# Designing a minibinder against HxsD

How can a small helical protein cover a surface that mixes greasy side chains with charged and polar ones? The target is HxsD, a His-Xaa-Ser system protein from Pseudomonadaceae. Its site is mostly helical, with leucines and valines that invite burial lying beside polar groups that need partners when water is displaced.

Target sequence: MSWCFSLELDESLYPLSVVRRAAYAMAGDCSIQIDRAETKLILGISSVSPTADFTELQAKAQLLRTLNDFVLREVIRQETRGVHELLAKAALHGSGVS

Starting binder, 63 residues: MSEEIKELIREILRRIKEKMRRINEATGANYPPSEQFREFLEEFVEEGFISEEDAKEIIREVQ

Here is the predicted structure of the unmutated complex.
């Protein structure tokens, strides 16, 4: 059964780079077109083949999970930049904080 | 010294959790980050900055 739906995302929460990565990760299961409208990203999602085993509901759930996983990975990457170097320097200076 | 390192890690994870909370509120999602926090802390355990028990405690406290 063929299906399609759209999803509107706030670009301030879901940057285009994250959305592109999620769309690429989903490419084997569905086709995703990305359009930008003001501060939002409009995703058009459609089935790549009319198989009965991959439904619109499953695609939406998997897409949202993938999007949020990539957002979290990006937030972690940003917050942990330079942490290993900072910890190595702290260990070299011993227990003192100064 | 071990306590200083643990507190630094807790602070970082709290900031990440707060950012994800705001994203979840804005989108209506409910994405719990605990598995990703575990993966992040495993690097510090492997490098010897914290123990496996410290990592479990930190996750429990930050959740």
């Amino acid at each position: 059964m063929s299906w399609c739906f759209s999803l509107e995302l706030d670009e301030s929460l879901y940057p285009l780079s994250v959305v592109r990565r999620a769309a690429y990760a989903m490419a084997g299961d569905c086709s995703i077109q990305i359009d930008r409208a003001e501060t939002k990203l409009i995703l058009g999602i459609s089935s790549v083949s009319p198989t009965a085993d991959f439904t619109e509901l499953q695609a939406k759930a998997q897409l949202l999970r993938t999007l949020n996983d990539f957002v979290l990975r990006e937030v972690i990457r940003q917050e942990t930049r330079g942490v290993h170097e900072l910890l190595a320097k702290a260990a070299l200076h011993g227990s003192g904080v100064s | 010294m071990s306590e200083e390192i643990k507190e630094l890690i807790r602070e970082i994870l709290r900031r990440i959790k707060e950012k994800m909370r705001r994203i979840n509120e804005a989108t209506g999602a409910n994405y719990p980050p605990s598995e990703q926090f575990r993966e992040f802390l495993e690097e510090f355990v492997e490098e010897g900055f914290i123990s496996e028990e410290d990592a479990k405690e930190i996750i429990r406290e930050v959740q």

All structures here are modeled, so every binding effect is a prediction rather than a measurement. Each design edits the baseline, meaning the best binder so far.

## 1. I5->L

Binder I5, in the first helix, rests against target L87. Does I5->L raise predicted binding?

It doesn't; binding is about flat. The model cannot place this design reliably, so its contacts are unknown. The edit is dropped.

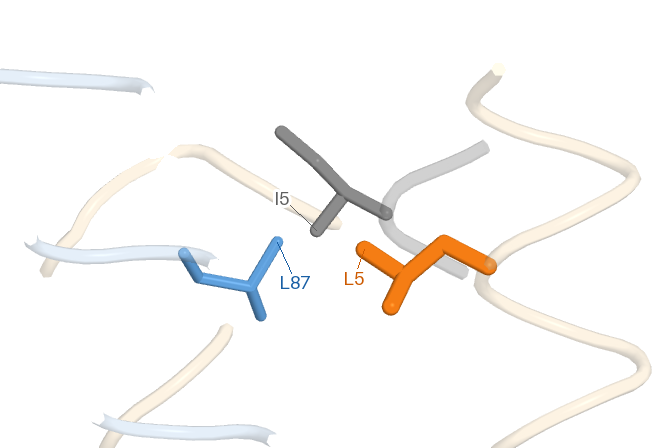
I5->L near target L87, with the old side chain gray, the new one orange and target residues blue. The close-ups each come from a single predicted structure, whose polar contacts are dashed; the text goes by what most predictions agree on, which may be fewer bonds.

## 2. Q36->E

In the second helix, binder Q36 hydrogen-bonds to target D69 and touches L72. Does Q36->E tighten or loosen modeled binding?

Seemingly neither. The pose is too uncertain to show how the new charge is accommodated. Q36 stays.

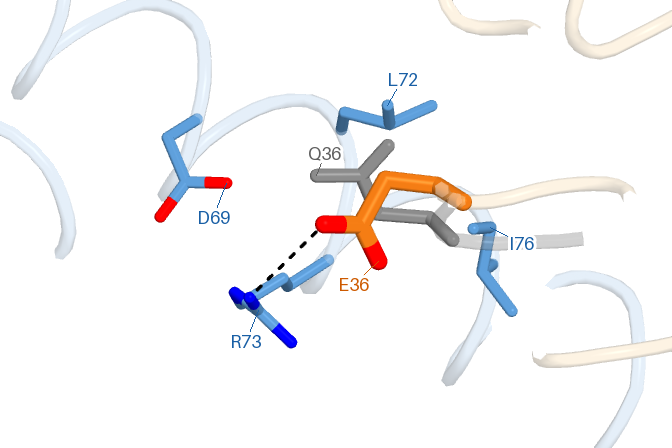
Q36->E beside target D69, L72, R73 and I76.

## 3. K19->E, E47->S, F49->L

Binder K19 touches target V75 and forms a salt bridge with E79, E47 hydrogen-bonds to target H84, and loop residue F49 contacts target L87. What follows from editing them together?

Predicted binding is reduced, and the edits are discarded. Placing an acid near E79 could be responsible, but no dependable pose or separate test confirms this.

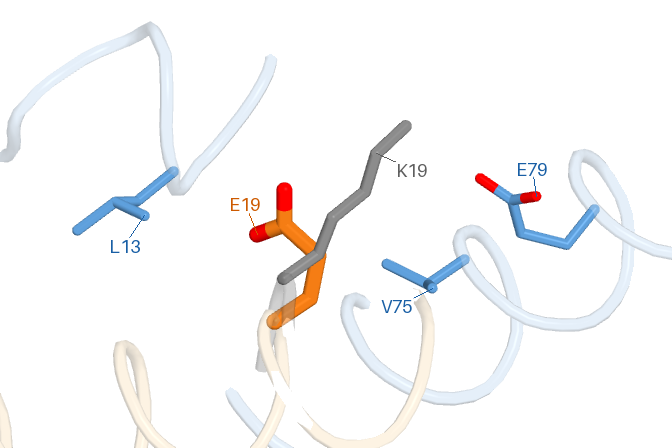
K19->E with target L13, V75 and E79.

## 4. M20->F

Binder M20, in the first helix, lies against target V71 and L72. Could M20->F boost binding?

Yes, the prediction improves, making this the baseline. F20 keeps those contacts and reaches target N68, although the K19 salt bridge and Q36 hydrogen bond disappear. A broad, rigid ring may cover this patch better than flexible methionine.

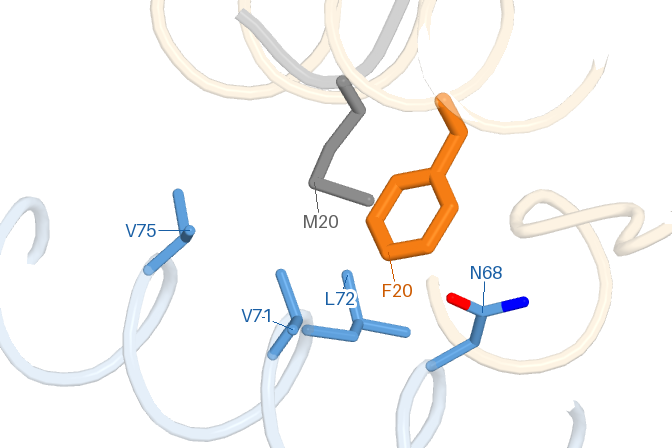
M20->F among target N68, V71, L72 and V75.

## 5. I16->V, T27->S, Y31->Q

Binder I16 touches target V75, and T27 touches target Y14. In the binder's loop, Y31 lies against target N68, D69 and L72, hydrogen-bonding to D69. Does this design gain or lose affinity?

It gains predicted affinity, and all three edits carry forward. V16 meets target V75, I76 and E79, S27 hydrogen-bonds to N68, and Q31 only grazes the surface. Binder Q36 regains its bond to D69. Smaller side chains may let the helices settle better, but no single edit can take credit.

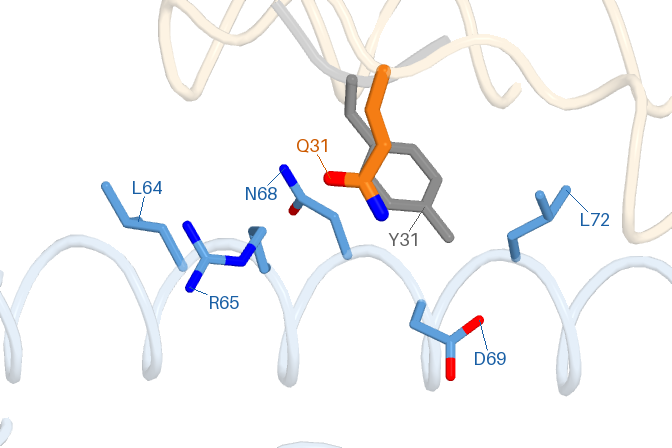
Y31->Q near target L64, R65, N68, D69 and L72.

## 6. Q31->G

Binder Q31 just brushes target L64, R65, N68 and D69. Does Q31->G raise binding?

It doesn't; it lowers predicted binding, so Q31 stays. Glycine makes no lasting contact, and binder L8 and P33 lose their hold on target V83 and L72, respectively. A more flexible loop may position the helices less well.

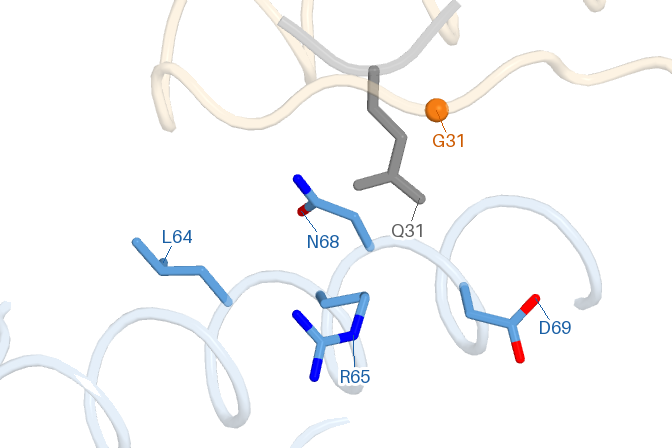
Q31->G opposite target L64, R65, N68 and D69.

## 7. A29->T

Binder loop residue A29 scarcely reaches target N68. With A29->T, is binding tightened or loosened?

Greatly tightened, by the look of the model, and this becomes the baseline. T29 rests on target L64 and hydrogen-bonds to N68, while binder S27 switches its bond from N68 to Y14. Threonine probably suits this mixed patch by offering both a methyl and a hydroxyl.

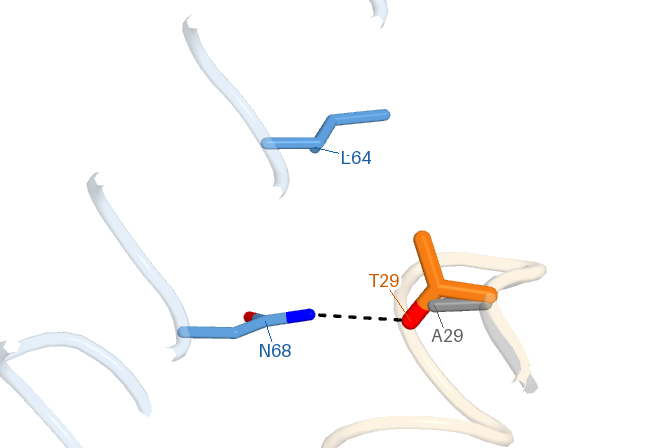
A29->T beside target L64 and N68.

## 8. R10->I

Binder R10, in the first helix, has no persistent target contact. What does R10->I mean for binding?

Predicted binding is enhanced, and the edit is kept. I10 is also out of contact, but binder I9 now meets target V83 and L87, and F49 meets H84, while I5 leaves L87. The effect seems indirect, perhaps a shift in helix packing.

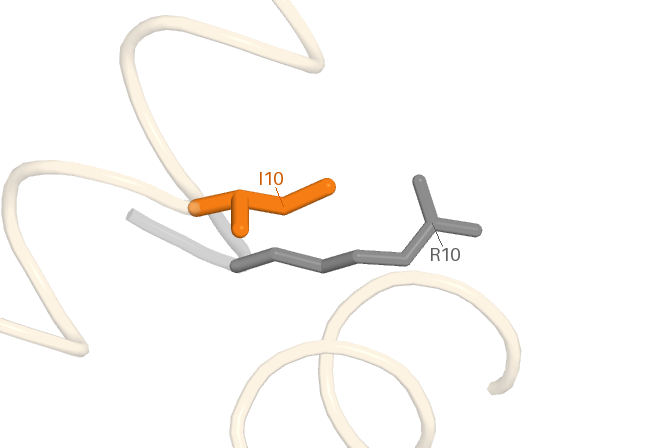
R10->I, with no target residue close enough to draw.

## 9. I12->A

Binder I12 sits against target E79 and T80. Could I12->A strengthen binding?

No, predicted binding stays about level, and I12 remains. Alanine retains E79 but loses T80, and binder E47 and F49 let go of target H84. These contacts may contribute little.

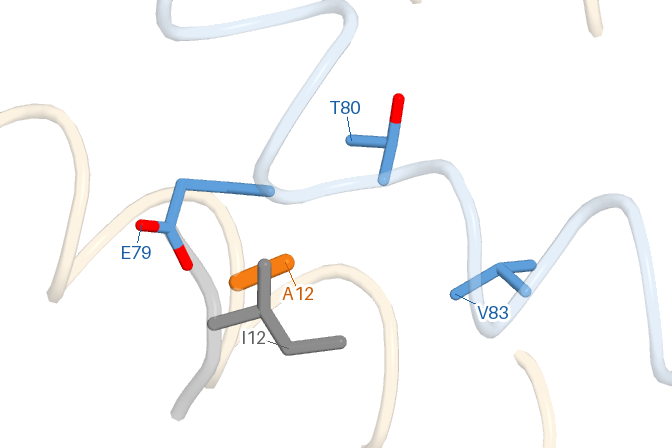
I12->A near target E79, T80 and V83.

## 10. Q31->W

In the current baseline, binder Q31 leans on target R65 and hydrogen-bonds to D69. Does Q31->W gain or lose affinity?

It loses a great deal of predicted affinity and is discarded. The ring contacts target L64, R65 and N68, but the D69 bond is gone. Together with the glycine result, this suggests a preference for a medium-sized polar side chain.

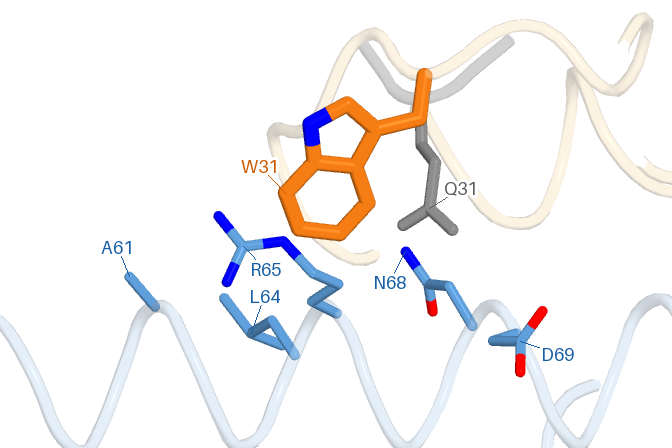
Q31->W among target A61, L64, R65, N68 and D69.

## 11. T29->S, Q36->L, F49->L

Binder T29 touches target L64 and bonds to N68, Q36 touches L72 and bonds to D69, and F49 covers target H84, L87, A88 and A91. Do these edits raise binding?

They don't; predicted binding falls sharply, and the baseline stands. S29 hardly reaches N68, L36 lies against target L72, R73 and I76, and L49 retains only H84 and L87. Binder Q31 also loses its D69 bond. Dismantling the polar network is a plausible cause, though the edits are not separated.

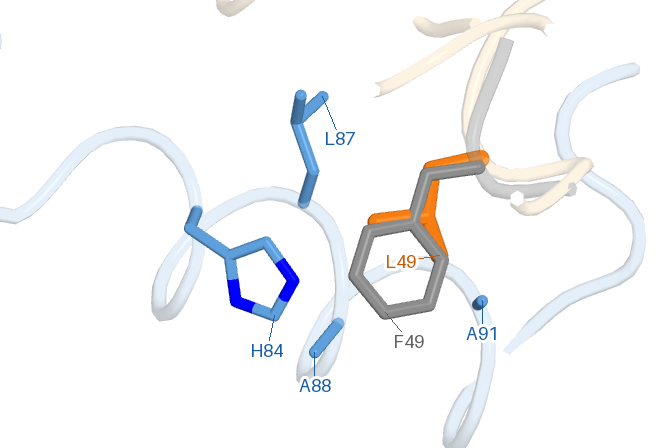
F49->L against target H84, L87, A88 and A91.

## 12. I50->V

Binder loop residue I50 contacts target L87. Does I50->V tighten or loosen binding?

Seemingly neither in the model, so I50 stays. Valine only skims L87, suggesting that this contact is peripheral.

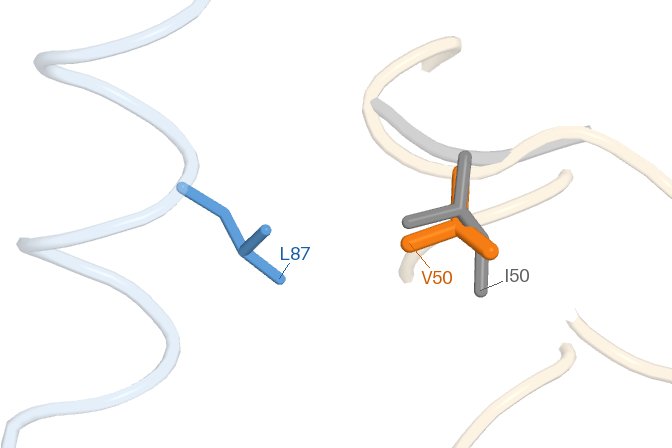
I50->V beside target L87.

## 13. F49->M

The ring of binder F49 spans target H84, L87, A88 and A91. How does F49->M affect binding?

Predicted binding is essentially unaltered, and F49 stays. Methionine keeps all but A91, so an aromatic ring appears unnecessary.

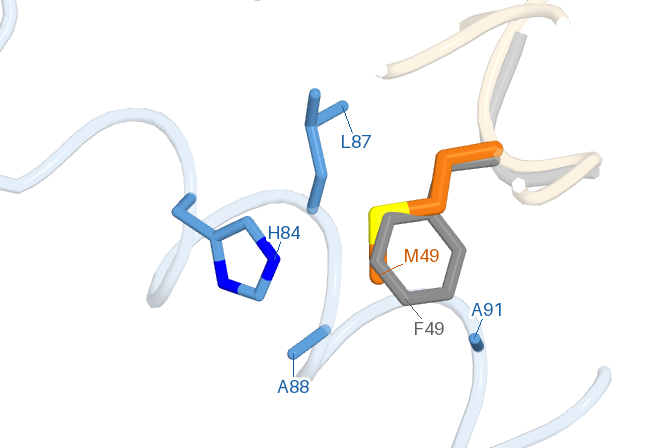
F49->M near target H84, L87, A88 and A91.

## 14. M1->S

At the binder's tip, M1 lightly brushes target L87. Could M1->S boost binding?

No, binding is expected to stay level, and the edit is dropped. Serine makes no stable contact. Binder I5 returns to target L87 as I9 and I50 leave, so these contacts may be interchangeable.

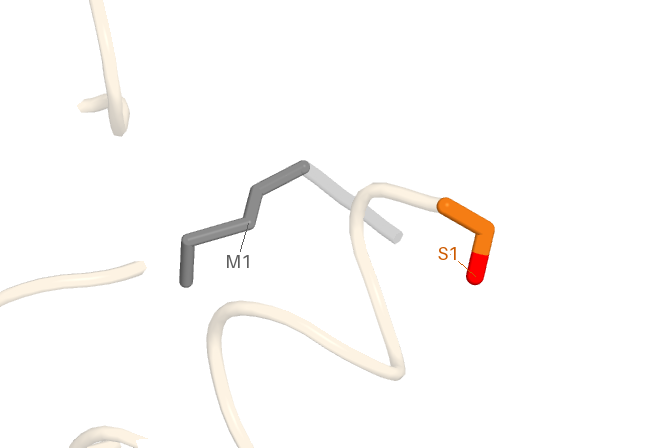
M1->S, with the old binder laid onto the new pose and no target residue near enough to draw.

## 15. F49->A

Binder F49 still covers target H84, L87, A88 and A91. Does trimming it with F49->A gain or lose affinity?

Neither is predicted, and the baseline holds. Alanine barely reaches L87, and binder E47 loses its bond to H84. Despite its broad footprint, the ring apparently adds little.

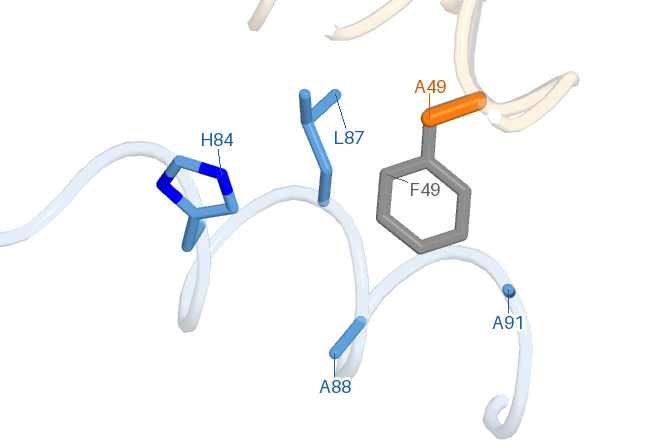
F49->A opposite target H84, L87, A88 and A91.

## 16. Q36->E, F44->L, E47->A

Along the binder's second helix, Q36 bonds to target D69 and touches L72, F44 covers target V83, H84 and L87, and E47 bonds to H84. Do these edits raise binding?

They don't; they lower predicted binding and are discarded. E36 brings negative charge close to D69, L44 retains only L87, and A47 loses contact. Repulsion or lost packing could contribute, although Q36->E alone was neutral in the uncertain starting context.

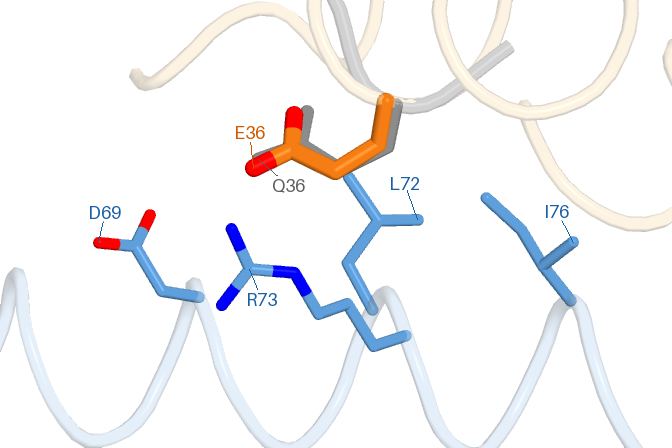
Q36->E near target D69, L72, R73 and I76.

## 17. E47->A

Binder E47 hydrogen-bonds to target H84. With E47->A alone, is binding tightened or loosened?

Seemingly neither, as modeled, and E47 stays. The bond vanishes with little cost, which points toward Q36->E, F44->L or the combination as the source of the previous loss.

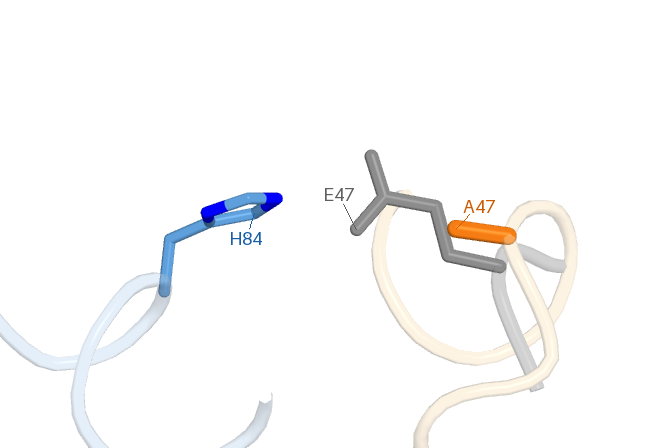
E47->A beside target H84.

## What this target wants

The best binder is design 8, carrying R10->I, I16->V, M20->F, T27->S, A29->T and Y31->Q. Its modeled interface is confident, and its predicted binding is far better than the start's.

Final binder: MSEEIKELIIEILRRVKEKFRRINEASGTNQPPSEQFREFLEEFVEEGFISEEDAKEIIREVQ

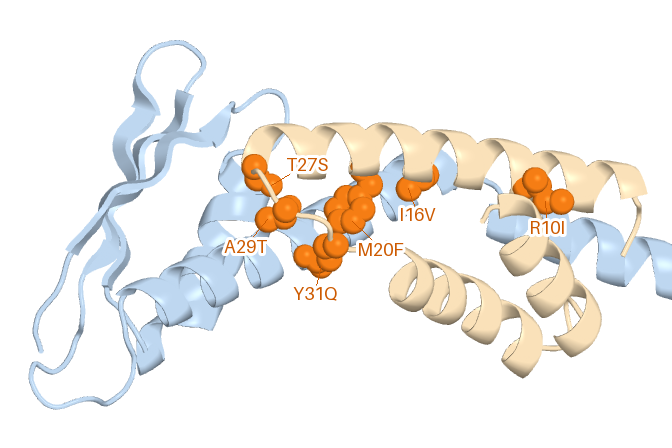
The final complex, with the target pale blue, the binder pale orange and side chains changed from the start as orange spheres.

The predictions favor careful polar pairing around target N68 and D69. Binder position 29 does well with threonine, which serves both L64 and N68, while glutamines at 31 and 36 supply neutral hydrogen-bond partners for D69. Nearby, phenylalanine at binder position 20 is preferred to methionine over target L72. Isoleucine at 10 helps without touching the target.

Binder V16, I23, F40 and F44 provide nonpolar packing across the site, and R15, K19 and E39 pair with target charges at E79 and R73, though none was tested alone. Binder positions 1, 12, 47, 49 and 50 tolerate smaller side chains.

The predictions argue against glycine or tryptophan at binder position 31. Less certainly, since the evidence comes from combined edits, they discourage removing the hydrogen bonds to N68 and D69, shrinking F44, or placing acids opposite the target's own.